Researcher: How does a small protein grip a site where aromatic rings and arginines share the same loops? Rings suit nonpolar cover, while charges need polar partners or water. The target is the endolytic peptidoglycan transglycosylase RlpA from Alphaproteobacteria.

Target sequence: MVSTVRHALFTLAVTAGLAASGLGATDAQARGAHAQSGVASWYGPGFQGRRTANGERFNTHAMTAAHRTLPFGTRVRVTNRTNGRSVVVRINDRGPFVGGRVIDLSNASARALGVSGTARVSLARL

Starting 63-residue minibinder: MTEDEIREAAENAGISLEEARRFAAASAHVPPPGEGYPEGSPAMRRHERAMEDFKRLFPEVFR

Predicted complex (target, then binder):
Amino acid sequence: MVSTVRHALFTLAVTAGLAASGLGATDAQARGAHAQSGVASWYGPGFQGRRTANGERFNTHAMTAAHRTLPFGTRVRVTNRTNGRSVVVRINDRGPFVGGRVIDLSNASARALGVSGTARVSLARL
Amino acid sequence: MTEDEIREAAENAGISLEEARRFAAASAHVPPPGEGYPEGSPAMRRHERAMEDFKRLFPEVFR
């Protein structure tokens, strides 16, 4: 029984705001409520100064991360499920394409999150 | 990639499920950043080439 995530509701909503916004409120559309869980790792050696998938140069000190498919520039709150710490990263790269891993963090982001190897995390798109 | 991951990929990238399945199948050959590679190594160059080829095949995922 591993399909537990439903906790976080996707349709959340928000929304409800009846504030008549009608549409925008849903939306980020529940995208802000999008919750993905999995394993985080962080960049291994050799990447400083190399171009990431969005064309930036990887900077080990910047709060950035790789994600398989979130649009570049998306801000994501990453929460380490073991220690409860959170950081906000900006997606500027693609990967990891390994089952179970959902994000690879810059070195600075991993340190701020308290990750020394891998960690189970949840991701919330902002 | 699991079926849930494929569905998320389709949603995130704005592509059909069929295209997301092709992306998922192709992605199995792309080494992750978290493995690291010796600086200046042939392995790092292969990683970069694989990513460039992957961008060419699935441009909508790389925006």

Modeller: Every structure and binding outcome here is a computed prediction, and none comes from an assay. Initially, the binder's first helix lies against target R68 and T69, its second and third helices meet at target F97, and the long loop between those two runs past target F47.

Researcher: Take each step against the best design so far. Should I prioritize the binder swap A28N?

Modeller: No, predicted binding falls. A28, in helix 2, has no lasting contact with the target, and the variant cannot be placed reliably, so contacts don't explain this. Asparagine may simply suit the helix less than alanine.

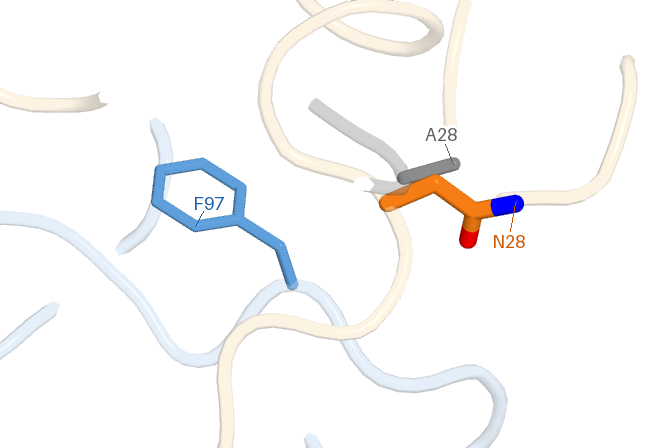
A28N near target F97, with the old side chain gray, the new one orange and target residues blue. Only one of the repeated predictions is pictured each time, with dashes for its possible hydrogen bonds; the discussion ignores those that don't recur across predictions.

Researcher: How would you classify E48P?

Modeller: As affinity-reducing, by prediction. E48, in helix 3, forms a salt bridge with target R50. Proline removes the charge and cannot donate a helical backbone hydrogen bond; either could explain why no dependable complex emerges.

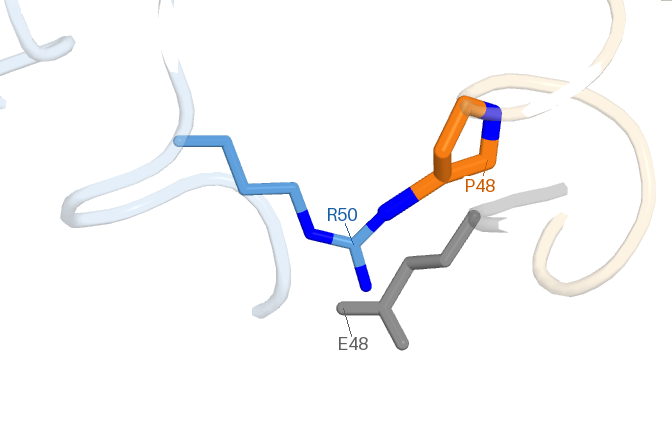
E48P beside target R50.

Researcher: Is G36T expected to enhance or reduce affinity?

Modeller: It is expected to reduce it. G36, in the long loop, only grazes target G44, P45 and F47. With threonine the binder's placement is uncertain, perhaps because the loop needs glycine's small size or backbone freedom.

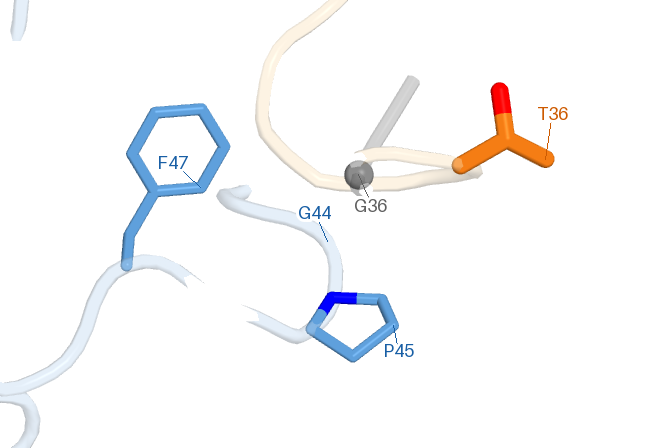
G36T with target G44, P45 and F47.

Researcher: Is the binder worse after E11A and S27F together?

Modeller: Yes, it is predicted to bind worse. E11, in helix 1, has no regular target partner, while S27, in helix 2, rests against target F97. A bulky ring might crowd that spot, but the variant has no trustworthy pose and neither swap is tested alone.

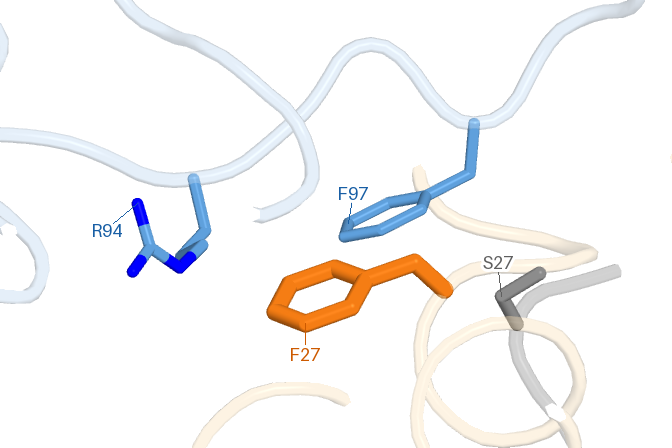
S27F with target R94 and F97.

Researcher: True or false: F23V with P32L weakens binding.

Modeller: True, in the prediction. F23, in helix 2, touches target T69 and F97, and loop residue P32 sits against target P96 and V98. The variant finds no convincing fit. Lost aromatic bulk or a looser loop could be responsible.

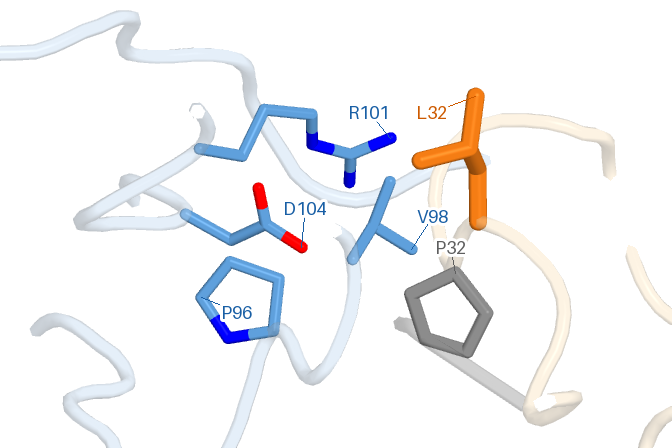
P32L with target P96, V98, R101 and D104.

Researcher: Is the E5R variant worse at binding?

Modeller: Yes, it is modelled as worse, so the start remains the best design so far. E5, in helix 1, makes a salt bridge with target R68. Arginine would bring like charges together, a plausible reason the binding geometry becomes uncertain.

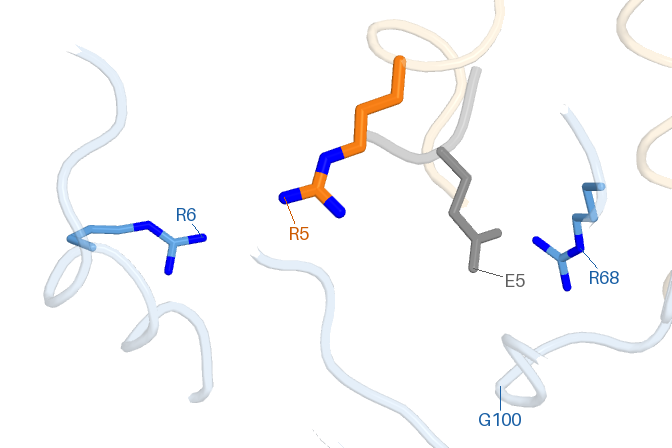
E5R with target R6, R68 and G100.

Researcher: Does F54I deserve priority?

Modeller: Yes, predicted binding rises, and I54 is carried forward. This helix 3 position lies against target F97 before and after, so the contacts don't settle why. An aliphatic side chain may fit beside that ring more comfortably than another ring does.

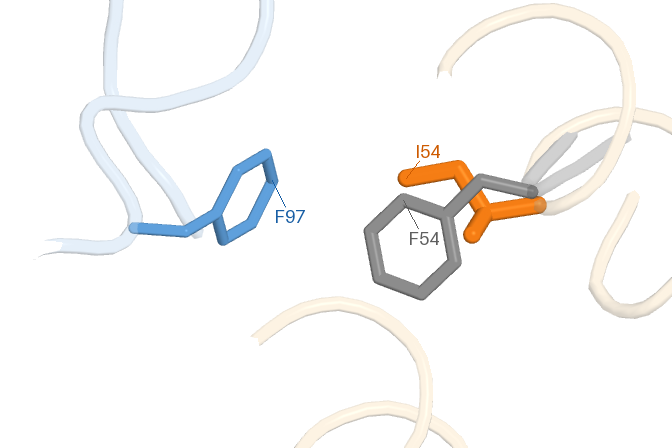
F54I beside target F97.

Researcher: How does F23L classify on that background?

Modeller: As strongly affinity-reducing in the prediction, so F23 stays. It meets target F97 from helix 2, and with leucine no reliable complex appears. Leucine is still hydrophobic, which suggests this position needs the ring's size or flat shape.

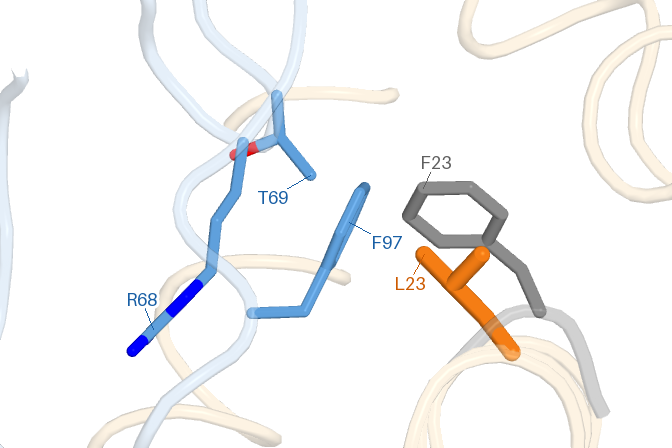
F23L with target R68, T69 and F97.

Researcher: Should P32Q with E39P enhance or reduce affinity?

Modeller: The pair is expected to enhance it, and both loop swaps are kept. Q32 retains proline's contact with target V98 but not P96. P39 meets target G46, where glutamate had no stable partner. Binder M51 and V61 gain packing against target F97 and T69, respectively, while binder P33 and G34 lose backbone hydrogen bonds. The loop may settle more favorably, though neither swap can take sole credit.

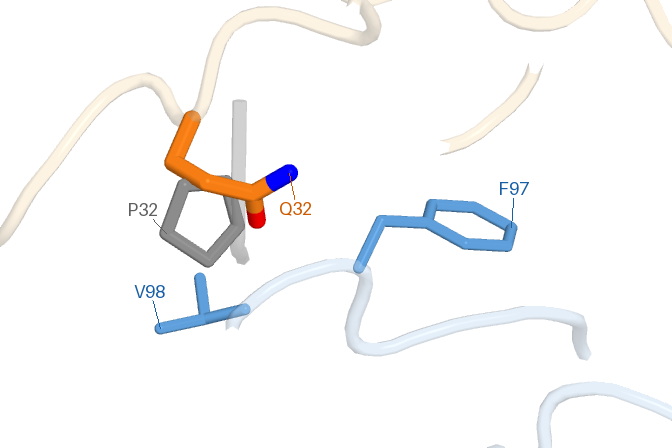
P32Q with target F97 and V98.

Researcher: Is the binder worse after E5G?

Modeller: No, it is predicted to bind about the same, and E5 stays. Glycine gives up the salt bridge to target R68, while binder E8 picks up contact with target Q36. The bridge seems dispensable here, so the trouble with E5R may lie in arginine's charge or bulk.

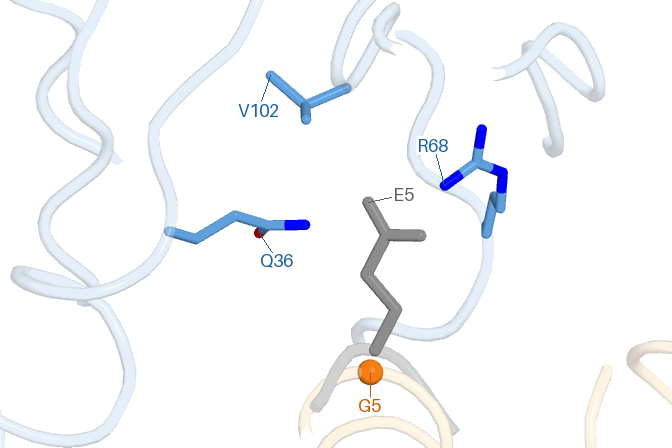
E5G with target Q36, R68 and V102.

Researcher: True or false: F62Q makes a weaker binder.

Modeller: True, it is predicted to be far weaker. F62, in the binder's tail, nestles against target A53, F72 and R94. Polar glutamine probably cannot replace that broad nonpolar surface, and the variant has no well-defined placement.

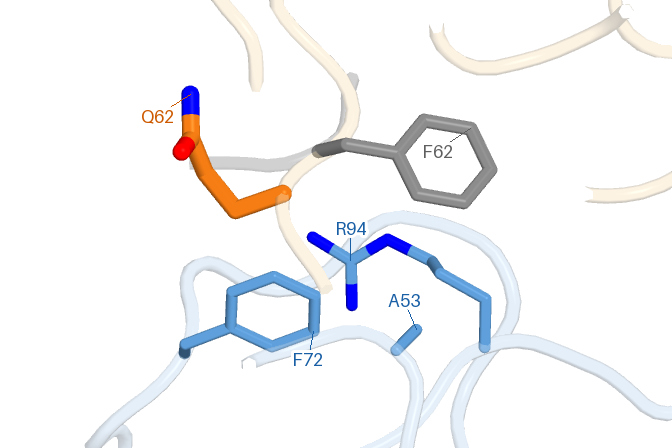
F62Q with target A53, F72 and R94.

Researcher: Is the variant with N12Y and P39H worse than the best design so far?

Modeller: Yes, its computed binding is far worse. N12, in helix 1, hydrogen-bonds to target T69 and touches L70. Tyrosine instead lies against target L70 and P71 and bonds to R125, while H39 still meets target G46. The binder shifts, and its F23 and V61 leave target T69 as its R63 loses a backbone bond to target F72. Those losses may outweigh the new contacts.

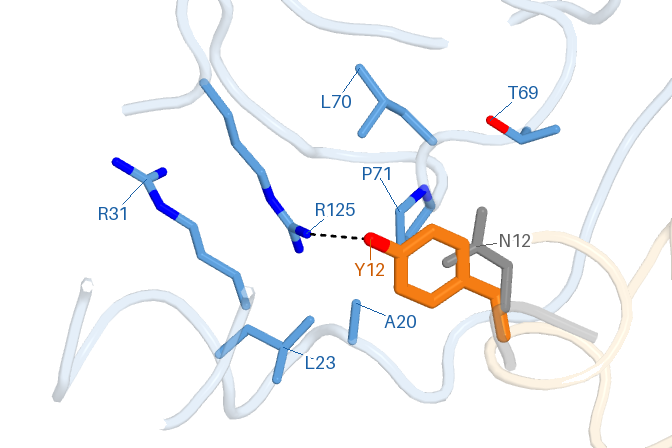
N12Y with target residues including T69, L70, P71 and R125.

Researcher: Should I prioritize E35R with I54L?

Modeller: Yes, predicted binding rises, and both are carried forward. Loop residue E35 has no persistent contact by this stage, whereas arginine hydrogen-bonds to target S41 and lies along W42, Y43 and G44. Its long chain and hydrogen-bonding tip plausibly suit that aromatic and polar patch. L54 stays on target F97. The pose moves, with binder E8 bonding to target T69 and binder N12 switching to that residue's backbone. The swaps' separate shares are unknown.

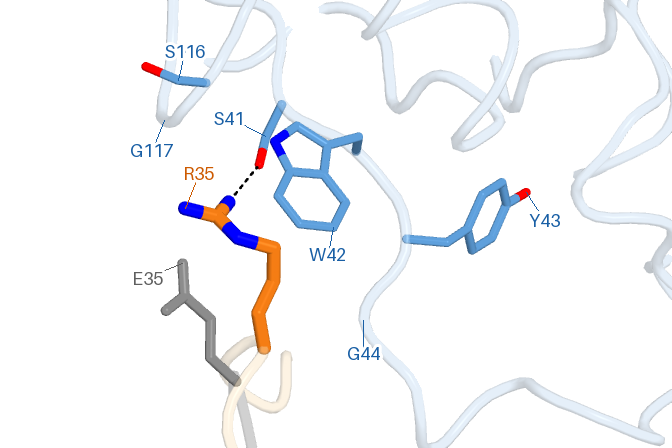
E35R with target residues including S41, W42, Y43 and G44.

Researcher: How would you classify Q32I with R35E?

Modeller: As sharply affinity-reducing, by prediction. I32 keeps the contact with target V98, but E35 loses arginine's hold on target S41 through G44 and merely brushes F47. The binder shifts, and its E5 and E8 lose hydrogen bonds to target Q36 and T69. Losing arginine looks the likelier cause, though it is not isolated.

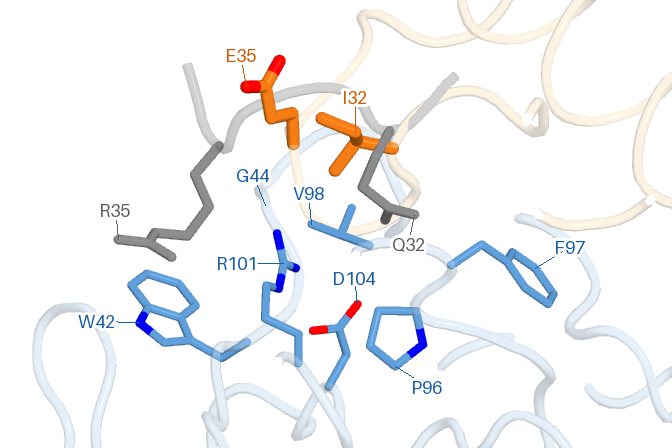
R35E and Q32I with target residues including W42, G44 and V98.

Researcher: Is A9L with Y37A expected to enhance or reduce affinity?

Modeller: It is expected to enhance it, and both swaps stay. L9, in helix 1, touches target T69 as alanine did, possibly covering it better. Loop position 37 bonds to target G46 through its backbone, which alanine can do without a ring. Binder E5 gains contact with target T69. Binder R35 trades packing on target Y43 and G44 for a bond to the target's G117 backbone, and binder M51 leaves target R94. Either swap could drive the gain.

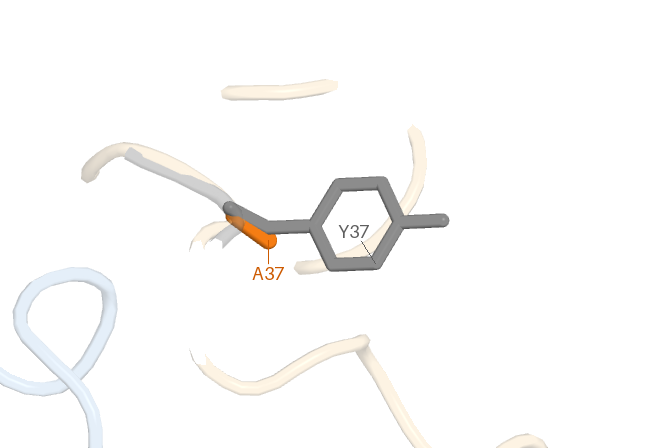
Y37A, with no target residue close enough to be drawn.

Researcher: Is the binder worse after L9Y and R35I?

Modeller: Yes, it is modelled to bind far worse. Y9 keeps target T69 and adds packing and a hydrogen bond with target R68, but binder M1 and E5 lose contacts nearby. I35 only skims target G44 and P45, giving up arginine's contacts with S41, W42 and G117. Isoleucine's short, nonpolar side chain cannot make those hydrogen bonds, though tyrosine's bulk may also hurt.

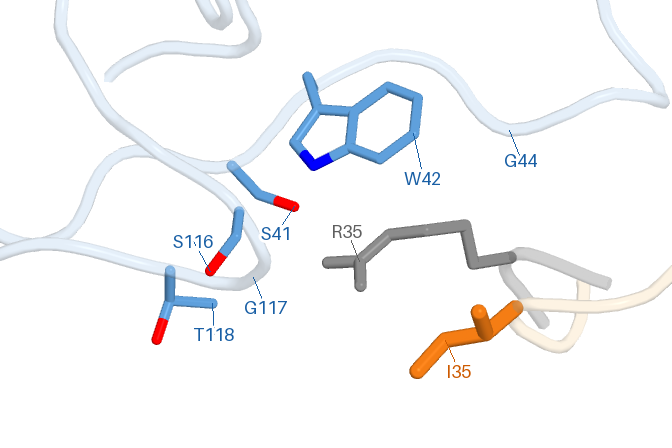
R35I with target residues including S41, W42 and G117.

Researcher: True or false: R35E with M51A weakens binding.

Modeller: True, predicted binding drops steeply. Neither new residue keeps a steady hold: position 35 loses target S41, W42 and G117, and position 51, in helix 3, loses target F97. The pose shifts, and binder V30 also leaves that ring. With both patches disturbed, the blame cannot be divided.

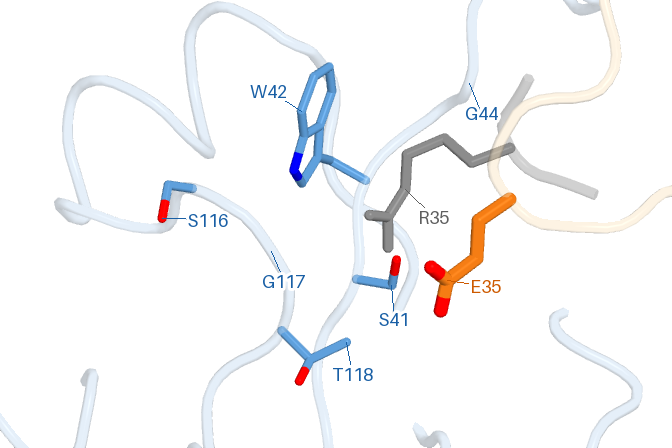
R35E with target residues including S41, W42 and G117.

Researcher: Is the variant with R35Y and K55F worse at binding?

Modeller: Yes, far worse in the prediction. Y35 lies along target W42 through P45 but lacks arginine's hydrogen bonds to target S41 and G117. K55, in helix 3, has only a glancing contact with target A53, which phenylalanine loses. Packing alone may be insufficient at position 35, although K55F could contribute.

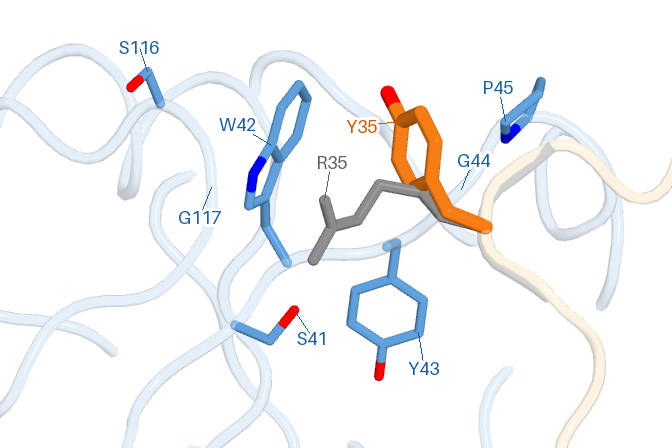
R35Y with target residues including S41, W42, Y43 and G117.

Researcher: Which design is best overall?

Modeller: The one carrying A9L, P32Q, E35R, Y37A, E39P and F54L. Its predicted binding is far better than the start's, and its interface is modelled with confidence.

Final sequence: MTEDEIRELAENAGISLEEARRFAAASAHVPQPGRGAPPGSPAMRRHERAMEDLKRLFPEVFR

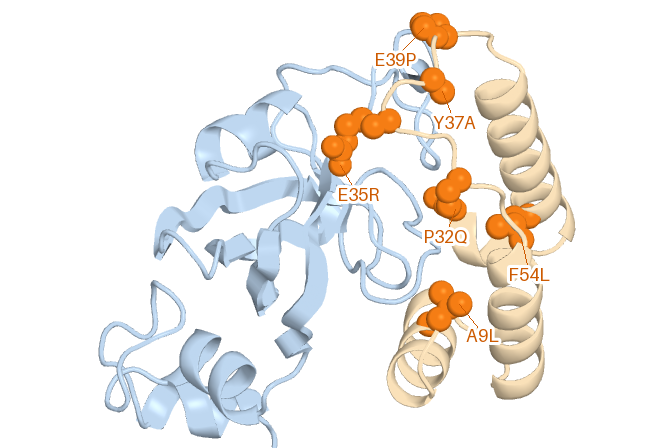
The final complex, with the target pale blue, the binder pale orange and side chains that differ from the start as orange spheres.

Researcher: What does this target want from a binder?

Modeller: The predictions favor a largely nonpolar cradle around target F97, built from binder F23, S27, V30, M51 and L54, with a ring at 23 and an aliphatic side chain at 54. They also favor phenylalanine at binder position 62, against target A53 and R94. Single swaps support those three preferences.

In the binder's long loop, they favor glycine at 36 and arginine at 35, reaching target S41, W42 and G117. Every variant that removes this arginine fares far worse, though each carries a second swap. Binder Q32 and P39 are favored as a pair, as are L9, against target T69, and A37, whose contact needs only its backbone.

The predictions argue against arginine at binder position 5, facing target R68, and against asparagine at 28 or proline at 48 within the helices. They also caution against judging a swap by its new contacts alone: tyrosine at binder position 9 or 12 adds a hydrogen bond, yet both paired variants lose contacts elsewhere and are predicted to bind far worse.